How does a small protein get a grip on a surface made largely of aromatic rings? This site, on a carbohydrate binding domain-containing protein from Actinomycetes, presents tyrosines and tryptophans on its strands and loops. Their broad faces invite nonpolar packing, but their hydroxyl and NH groups need hydrogen bond partners once water is pushed aside.

The target sequence: MVNGGFEAGSTSGWSCQAGDRVVTSPVHSGSYALAGTPDNSTTAQCTQTVTVSPNTTYTLSAWVNGSYVYLGANAASGDVNTWTPGTNGTYQQLSLRLTTGATQTSLTLYIHGWYAQPTYYADDITLN

The starting design, a 63-residue minibinder with three helices: DFFKEIAELKKELIELVKELMDRGDKEMINKANKIMDRLFKVETERAKREMKKLVKELKKHKQ

Predicted structure:
């Protein structure tokens, strides 16, 4: 995957809904982080589609700051995700393991907030 | 009136699912999210009926 830490200074490599932008504070590491502001009809989602190996277990991680923040991807069993109801104004890590399907060579991963919630932040998104 | 009803249903669904997230009810949250992702993109009579149905289901589950 590319630009998981947003150090390009933009959302380059990501497909984002309206309300997503790169900010210089708060950050988990480096100089930049993602900021997403949901509204009543969107979650301020960003996605990236990456090449993966079939039948392979990956760990998807992100550092997040906000309320009701989701990290997820499509796996052999369908959509897998993890979320936090809140991080109390600090960055906390979301992490999940996923296994790709027998013929799966691409993975679409996502980060998003929740409808009508304040701006969330995400940084250092990795797929290993 | 129609769009006001839809807005109120969206607001109610958002709050009901937040309560489920606070309790950690993963199965019902995942079901509701899938339905909401589909319905919140459209403002039709069918979507309104489905939102009402989901509100009813979530309230019953909450009890």
């Amino acid at each position: 995957m590319v630009n998981g830490g947003f150090e390009a200074g933009s959302t380059s490599g990501w497909s984002c809904q309206a309300g997503d932008r790169v900010v210089t504070s708060p950050v988990h590491s480096g100089s930049y982080a993602l900021a997403g502001t949901p509204d009543n009809s969107t979650t301020a989602q960003c996605t990236q589609t990456v090449t993966v190996s079939p039948n392979t277990t990956y760990t998807l991680s992100a550092w997040v700051n906000g309320s009701y923040v989701y990290l997820g991807a499509n796996a052999a069993s369908g959509d897998v995700n993890t979320w936090t109801p809140g991080t109390n104004g600090t960055y906390q890590q979301l992490s999940l393991r996923l296994t790709t399907g027998a013929t799966q060579t691409s993975l679409t991963l996502y980060i998003h907030g929740w409808y009508a919630q304040p701006t969330y932040y995400a940084d250092d998104i990795t797929l290993n | 009136d129609f769009f006001k009803e839809i807005a109120e249903l969206k607001k109610e669904l958002i709050e009901l699912v937040k309560e489920l997230m606070d309790r950690g009810d993963k199965e019902m949250i995942n079901k509701a999210n899938k339905i909401m992702d589909r319905l919140f993109k459209v403002e039709t009579e069918r979507a309104k009926r489905e939102m009402k149905k989901l509100v009813k289901e979530l309230k019953k589950h909450k009890q």

The binder's first two helices lie against the target's Tyr68, Tyr70, Trp83, Trp114 and Tyr115. All structures and outcomes here come from comparing computed models, not from measurements. Each mutant is made from the working design, meaning the best so far, and judged against it.

What does V55I do in the binder's third helix, where Val55 has no steady contact with the target? The modelled interface improves, and the substitution joins the working design. Ile55 makes no steady contact either, so the contacts don't explain the gain. The extra methyl group may help the helices pack together.

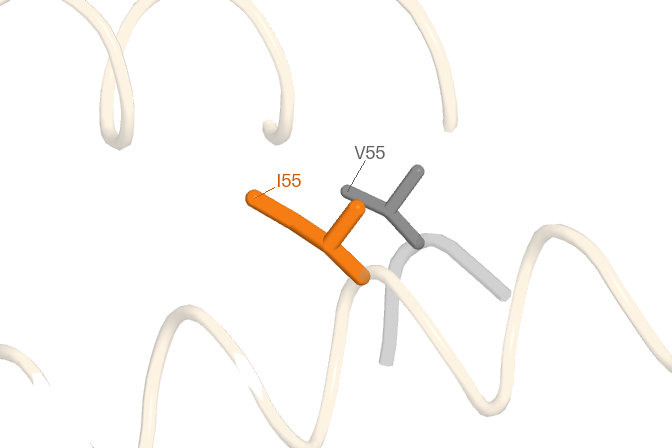
V55I, with no target residue near enough to draw; close-ups show the old side chain in gray, the new one in orange and target residues in blue. In every panel, a dashed line is a polar contact in that particular model; the text counts only contacts that most of the models share.

What about E27K, which reverses the charge of a second-helix glutamate that stays clear of the target? The predicted loss is large, and Glu27 remains. The mutant cannot be placed on the target with confidence, leaving no contacts from which to read a cause.

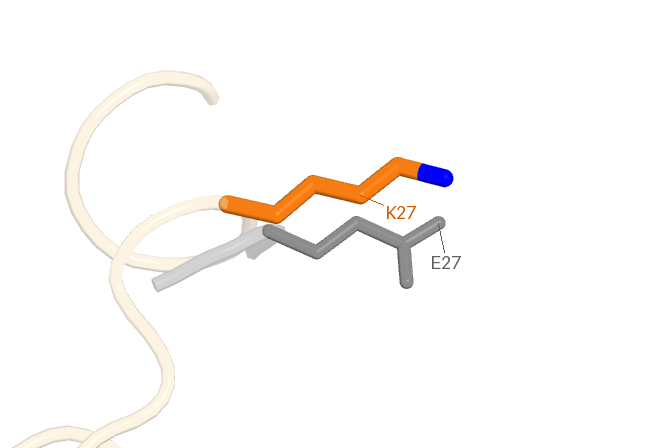
E27K laid onto the earlier design's pose, with no target residue close enough to show.

How does K18Y fare? The binder's Lys18, in the first helix, lies against the target's Tyr68 and Trp114 and hydrogen bonds to Tyr68. The substitution is predicted to be very damaging and is dropped. No reliable bound arrangement emerges. A rigid ring probably cannot stand in for lysine's flexible stem and charged tip.

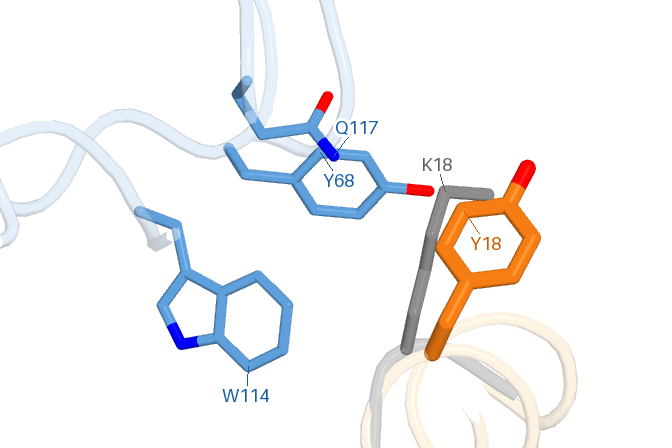
K18Y laid onto the earlier design's pose, beside the target's Tyr68, Trp114 and Gln117.

What happens next door with V17R, where the binder's valine rests on the target's Trp114? The modelled interface deteriorates sharply, so Val17 stays. Where this mutant would sit is uncertain, but a long, charged arginine is plausibly hard to accommodate in a space that suits a small hydrophobic group.

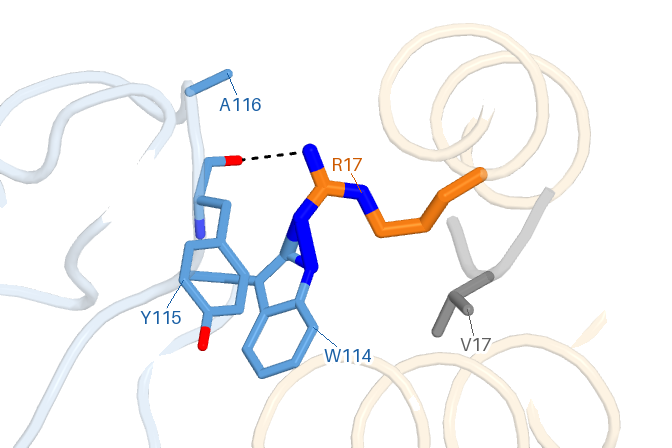
V17R with the target's Trp114, Tyr115 and Ala116.

What comes of I29T, in the second helix, where Ile29 only grazes the target's Tyr70 and Trp83? The modelled interaction gets stronger, and this mutant becomes the working design. Thr29 brushes Tyr70 and no longer reaches Trp83. A smaller, more polar residue may suit this edge of the interface, where isoleucine has little to pack against.

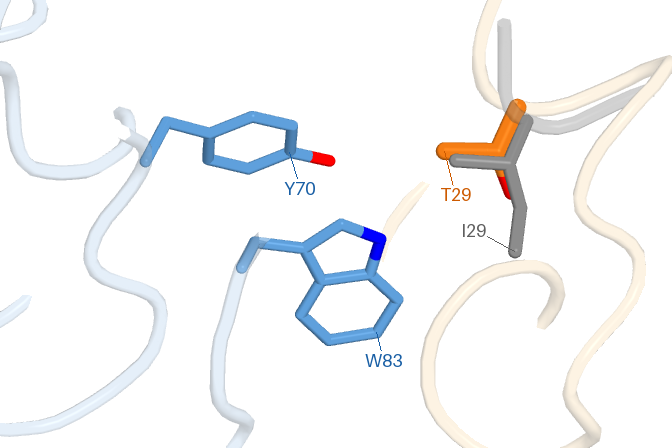
I29T with the target's Tyr70 and Trp83.

And M36V, farther along that helix, where methionine lies against the target's Trp114 and Tyr115? This brings a large predicted loss and is not kept. Val36 touches Trp114 but misses Tyr115, and other contacts shift. The binder's Lys10 loses its hydrogen bond to the target's Ser41, and its Ile14 stops packing against the target's Asn40 and Trp114. New hydrogen bonds, from the Ile14 backbone to Trp114 and from the binder's Lys18 to the target's Gln117, do not make up the difference. Methionine's reach seems necessary to span both rings.

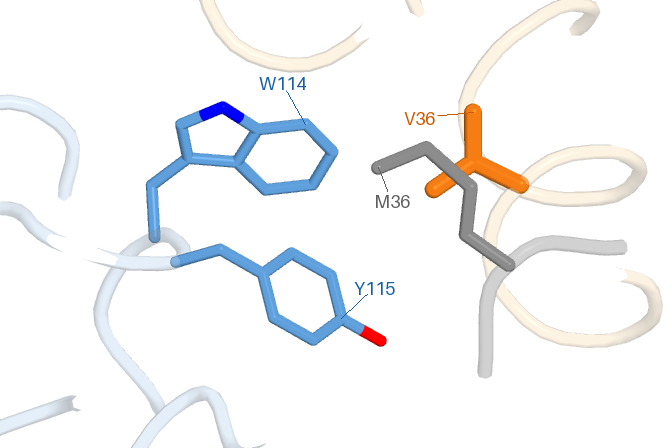
M36V with the target's Trp114 and Tyr115.

What if I14V and N30Q come together? In the first helix, Ile14 nestles among the target's Asn40, Trp114, Tyr115 and Ala116, while Asn30, in the second, skims the target's Asn81. The modelled interaction gets much weaker, and neither substitution is retained. Val14 keeps only Tyr115, and Gln30 lightly touches the target's Asp79 and Asn81. The binder's Asn33 gains packing against Trp114, but its Lys18 loses both Trp114 and the hydrogen bond to the target's Tyr68, and its Phe40 leaves Asn40. Lost packing at position 14 is a plausible cause, though the two substitutions cannot be separated.

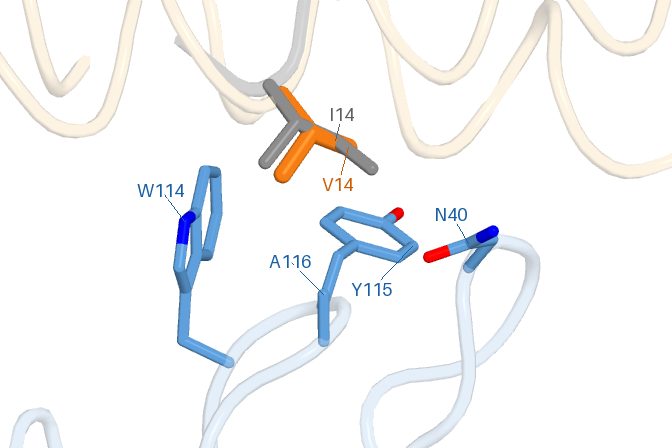
I14V with the target's Asn40, Trp114, Tyr115 and Ala116.

How does the pair F2L and E43D compare? Neither Phe2, at the start of the binder's first helix, nor Glu43, in one of its loops, has a lasting contact with the target. The result is a predicted gain, and both are carried forward. The new residues also stay off the target, so the contacts offer no explanation, and either or both could be responsible.

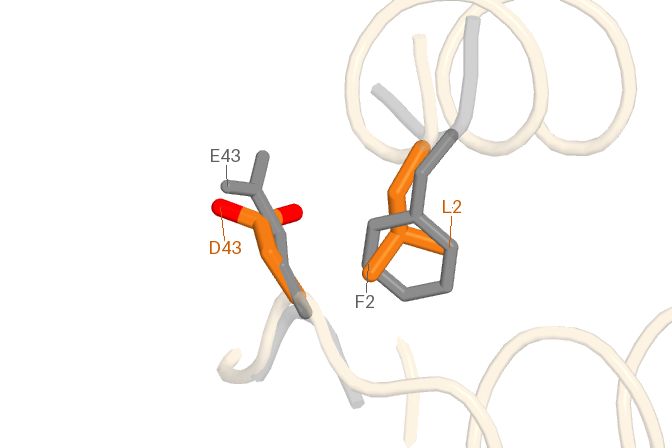
F2L and E43D, with no target residue within drawing distance.

What does F3Y change by adding a hydroxyl to the binder's Phe3, which lies outside the interface? The modelled interaction is about the same, and the working design keeps phenylalanine. Tyr3 finds no steady partner on the target, which may be why the hydroxyl matters so little.

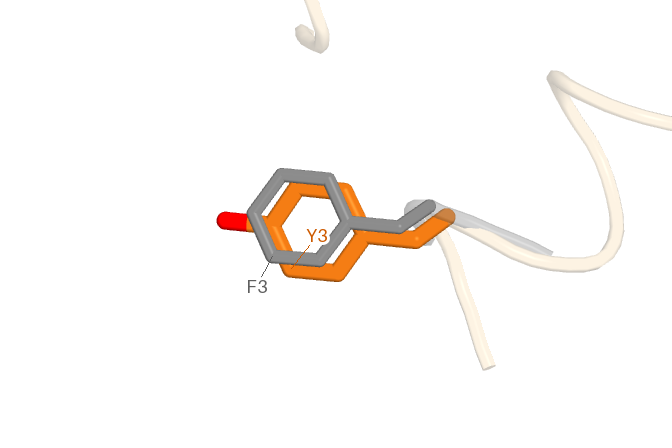
F3Y, with no target residue near enough to appear.

What about T29M, replacing the binder threonine that just brushes the target's Tyr70? The modelled interface deteriorates greatly, and Thr29 stays. Met29 does pack against the target's Trp83, a reminder that an added contact need not help. Threonine outperforms both isoleucine and methionine here, suggesting a preference for small size, polarity or both.

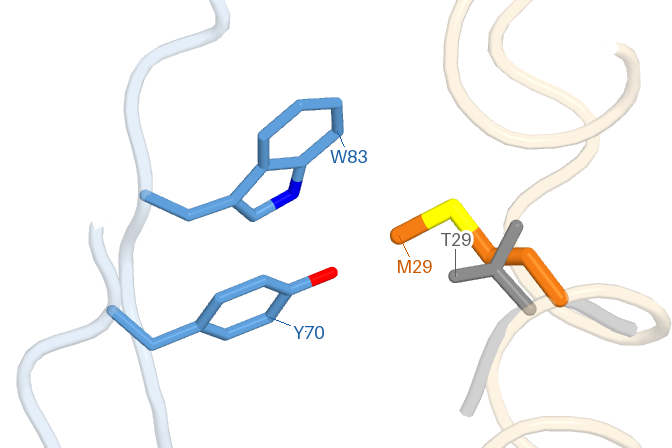
T29M with the target's Tyr70 and Trp83.

What follows from K41G, late in the second helix, where Lys41 has no regular contact with the target? It is predicted to be damaging and is set aside. Gly41 makes no contact of its own, but the binder's Asp37 gains a hydrogen bond to the target's Tyr115, while the binder's Lys18 comes away from the target's Trp114. Glycine tends to destabilize helices, so it may loosen the support for the binding face.

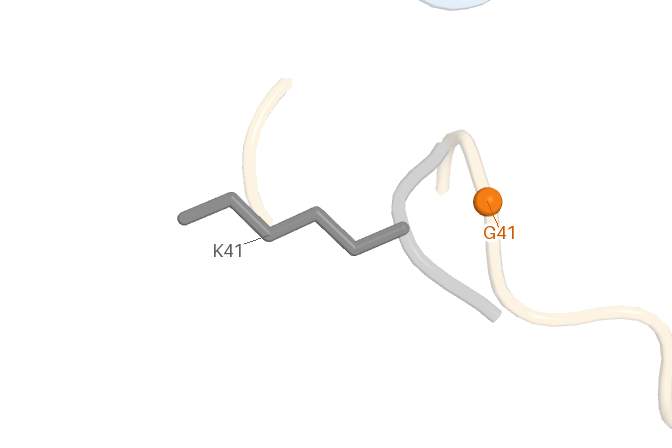
K41G, with no target residue close enough to draw.

How does K62L play out at the end of the third helix, where Lys62 is also away from the interface? It is predicted to be tolerated, with no clear gain, so lysine remains. Leu62 does not engage the target either, consistent with the unchanged result.

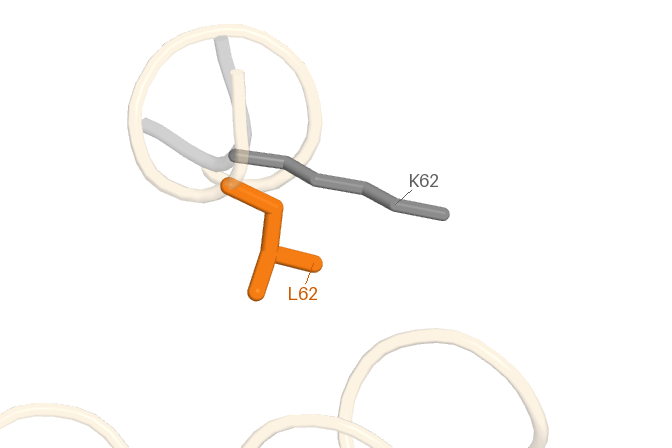
K62L, with no target residue in range.

What is the effect of M21P? Met21, in the binder's first helix, touches the target's Tyr68, Tyr70, Trp83 and Trp114. The predicted loss is severe, and methionine is retained. The mutant has no trustworthy placement on the target. Proline lacks both methionine's reach and the backbone NH that a helix relies on, so it probably disturbs packing and helix shape together.

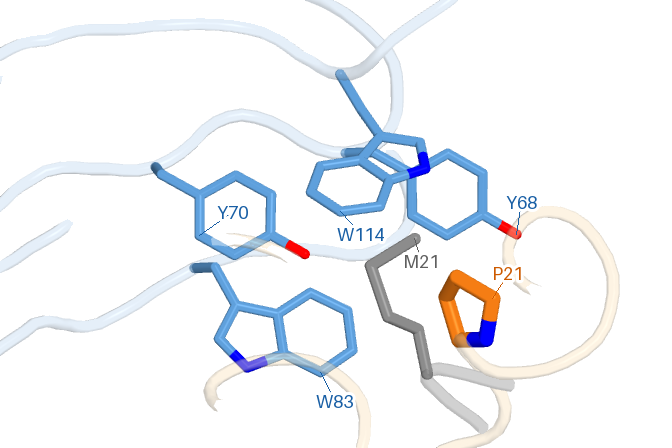
M21P with the target's Tyr68, Tyr70, Trp83 and Trp114.

What does E27K do in the present working design, where Glu27 still makes no steady target contact? This time the modelled interface is essentially unchanged, and the substitution is not adopted. Lys27 stays off the target too. Since the earlier large loss, the binder has acquired I29T, F2L and E43D. That background may be more forgiving, though the contacts don't show why.

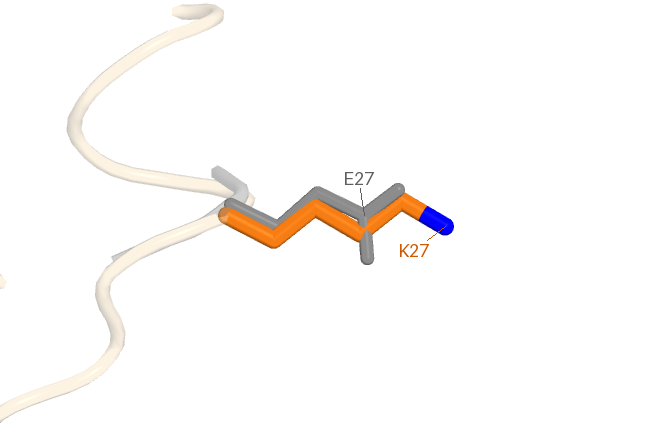
E27K, with no target residue near enough to include.

What happens when I14L swaps the binder's isoleucine for its isomer, amid the target's Asn40, Trp114, Tyr115 and Ala116? The modelled interaction becomes far weaker, and Ile14 stays. Leu14 holds on to the aromatic rings but loses Asn40 and Ala116. Together with the reduced packing of valine earlier, this suggests that the spot selects for both isoleucine's size and its branching.

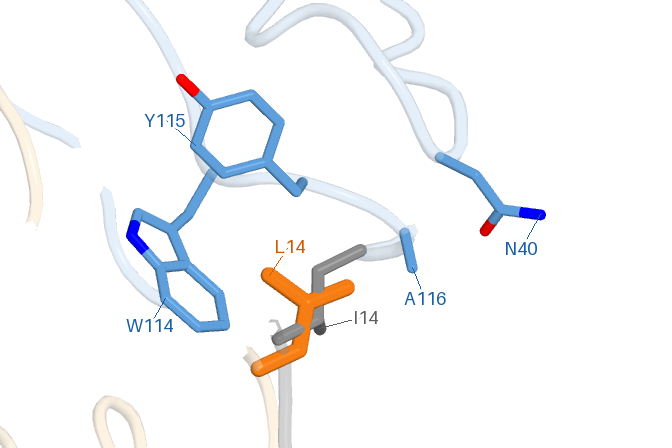
I14L with the target's Asn40, Trp114, Tyr115 and Ala116.

What about K18M with D22N, which neutralizes two first-helix residues? Lys18 and Asp22 both hydrogen bond to the target's Tyr68, and the lysine also leans on that ring and the target's Trp114. The pair is predicted to be highly damaging and is discarded. Met18 preserves the packing without the hydrogen bond, while Asn22 both bonds to and packs against Tyr68. The binder's Asn33 trades its hydrogen bond to Trp114 for packing. As with K18Y, losing lysine's charged tip may be costly, but D22N could share the blame.

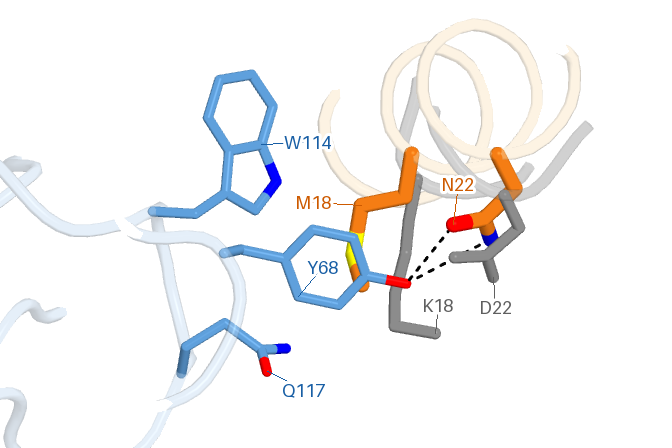
K18M and D22N with the target's Tyr68, Trp114 and Gln117.

The best design overall carries F2L, I29T, E43D and V55I. Its interface is confidently modelled and is predicted to be far better than that of the starting design.

Its sequence: DLFKEIAELKKELIELVKELMDRGDKEMTNKANKIMDRLFKVDTERAKREMKKLIKELKKHKQ

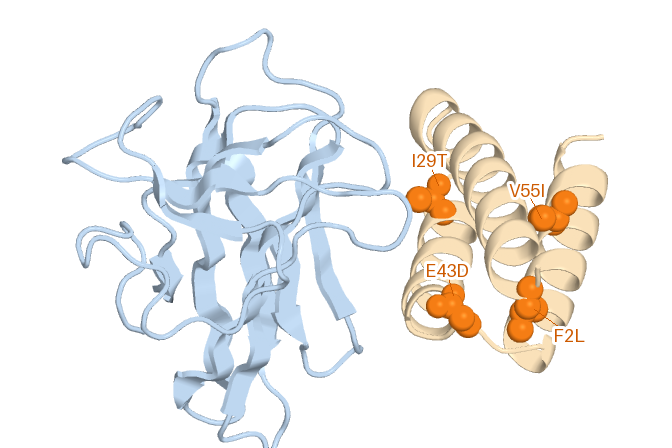
The whole final complex, with the target in pale blue, the binder in pale orange and side chains that differ from the start as orange spheres.

For this target, the predictions favor a binder that covers the aromatic rings with closely fitting nonpolar side chains. That means isoleucine at 14 against the target's loops, a compact valine at 17 on its Trp114, and long, flexible methionines at 21 and 36 that bridge neighboring rings. The binder's Phe40, never substituted here, adds packing against the target's Asn40, Ser41 and Tyr115. Polar binder residues supply the modelled hydrogen bonds to the target: Lys10 to Ser41, Lys18 and Asp22 to Tyr68, Asn33 to Tyr70 and Trp114, and the Asp37 backbone to Tyr115.

The predicted gains all leave those residues in place, coming from a small polar side chain at 29 and from conservative changes away from the interface. The predictions argue against shortening or reshaping the central nonpolar side chains, putting arginine at 17, replacing the lysine at 18, placing a long hydrophobic residue at 29, and introducing proline or glycine into the helices that face the target.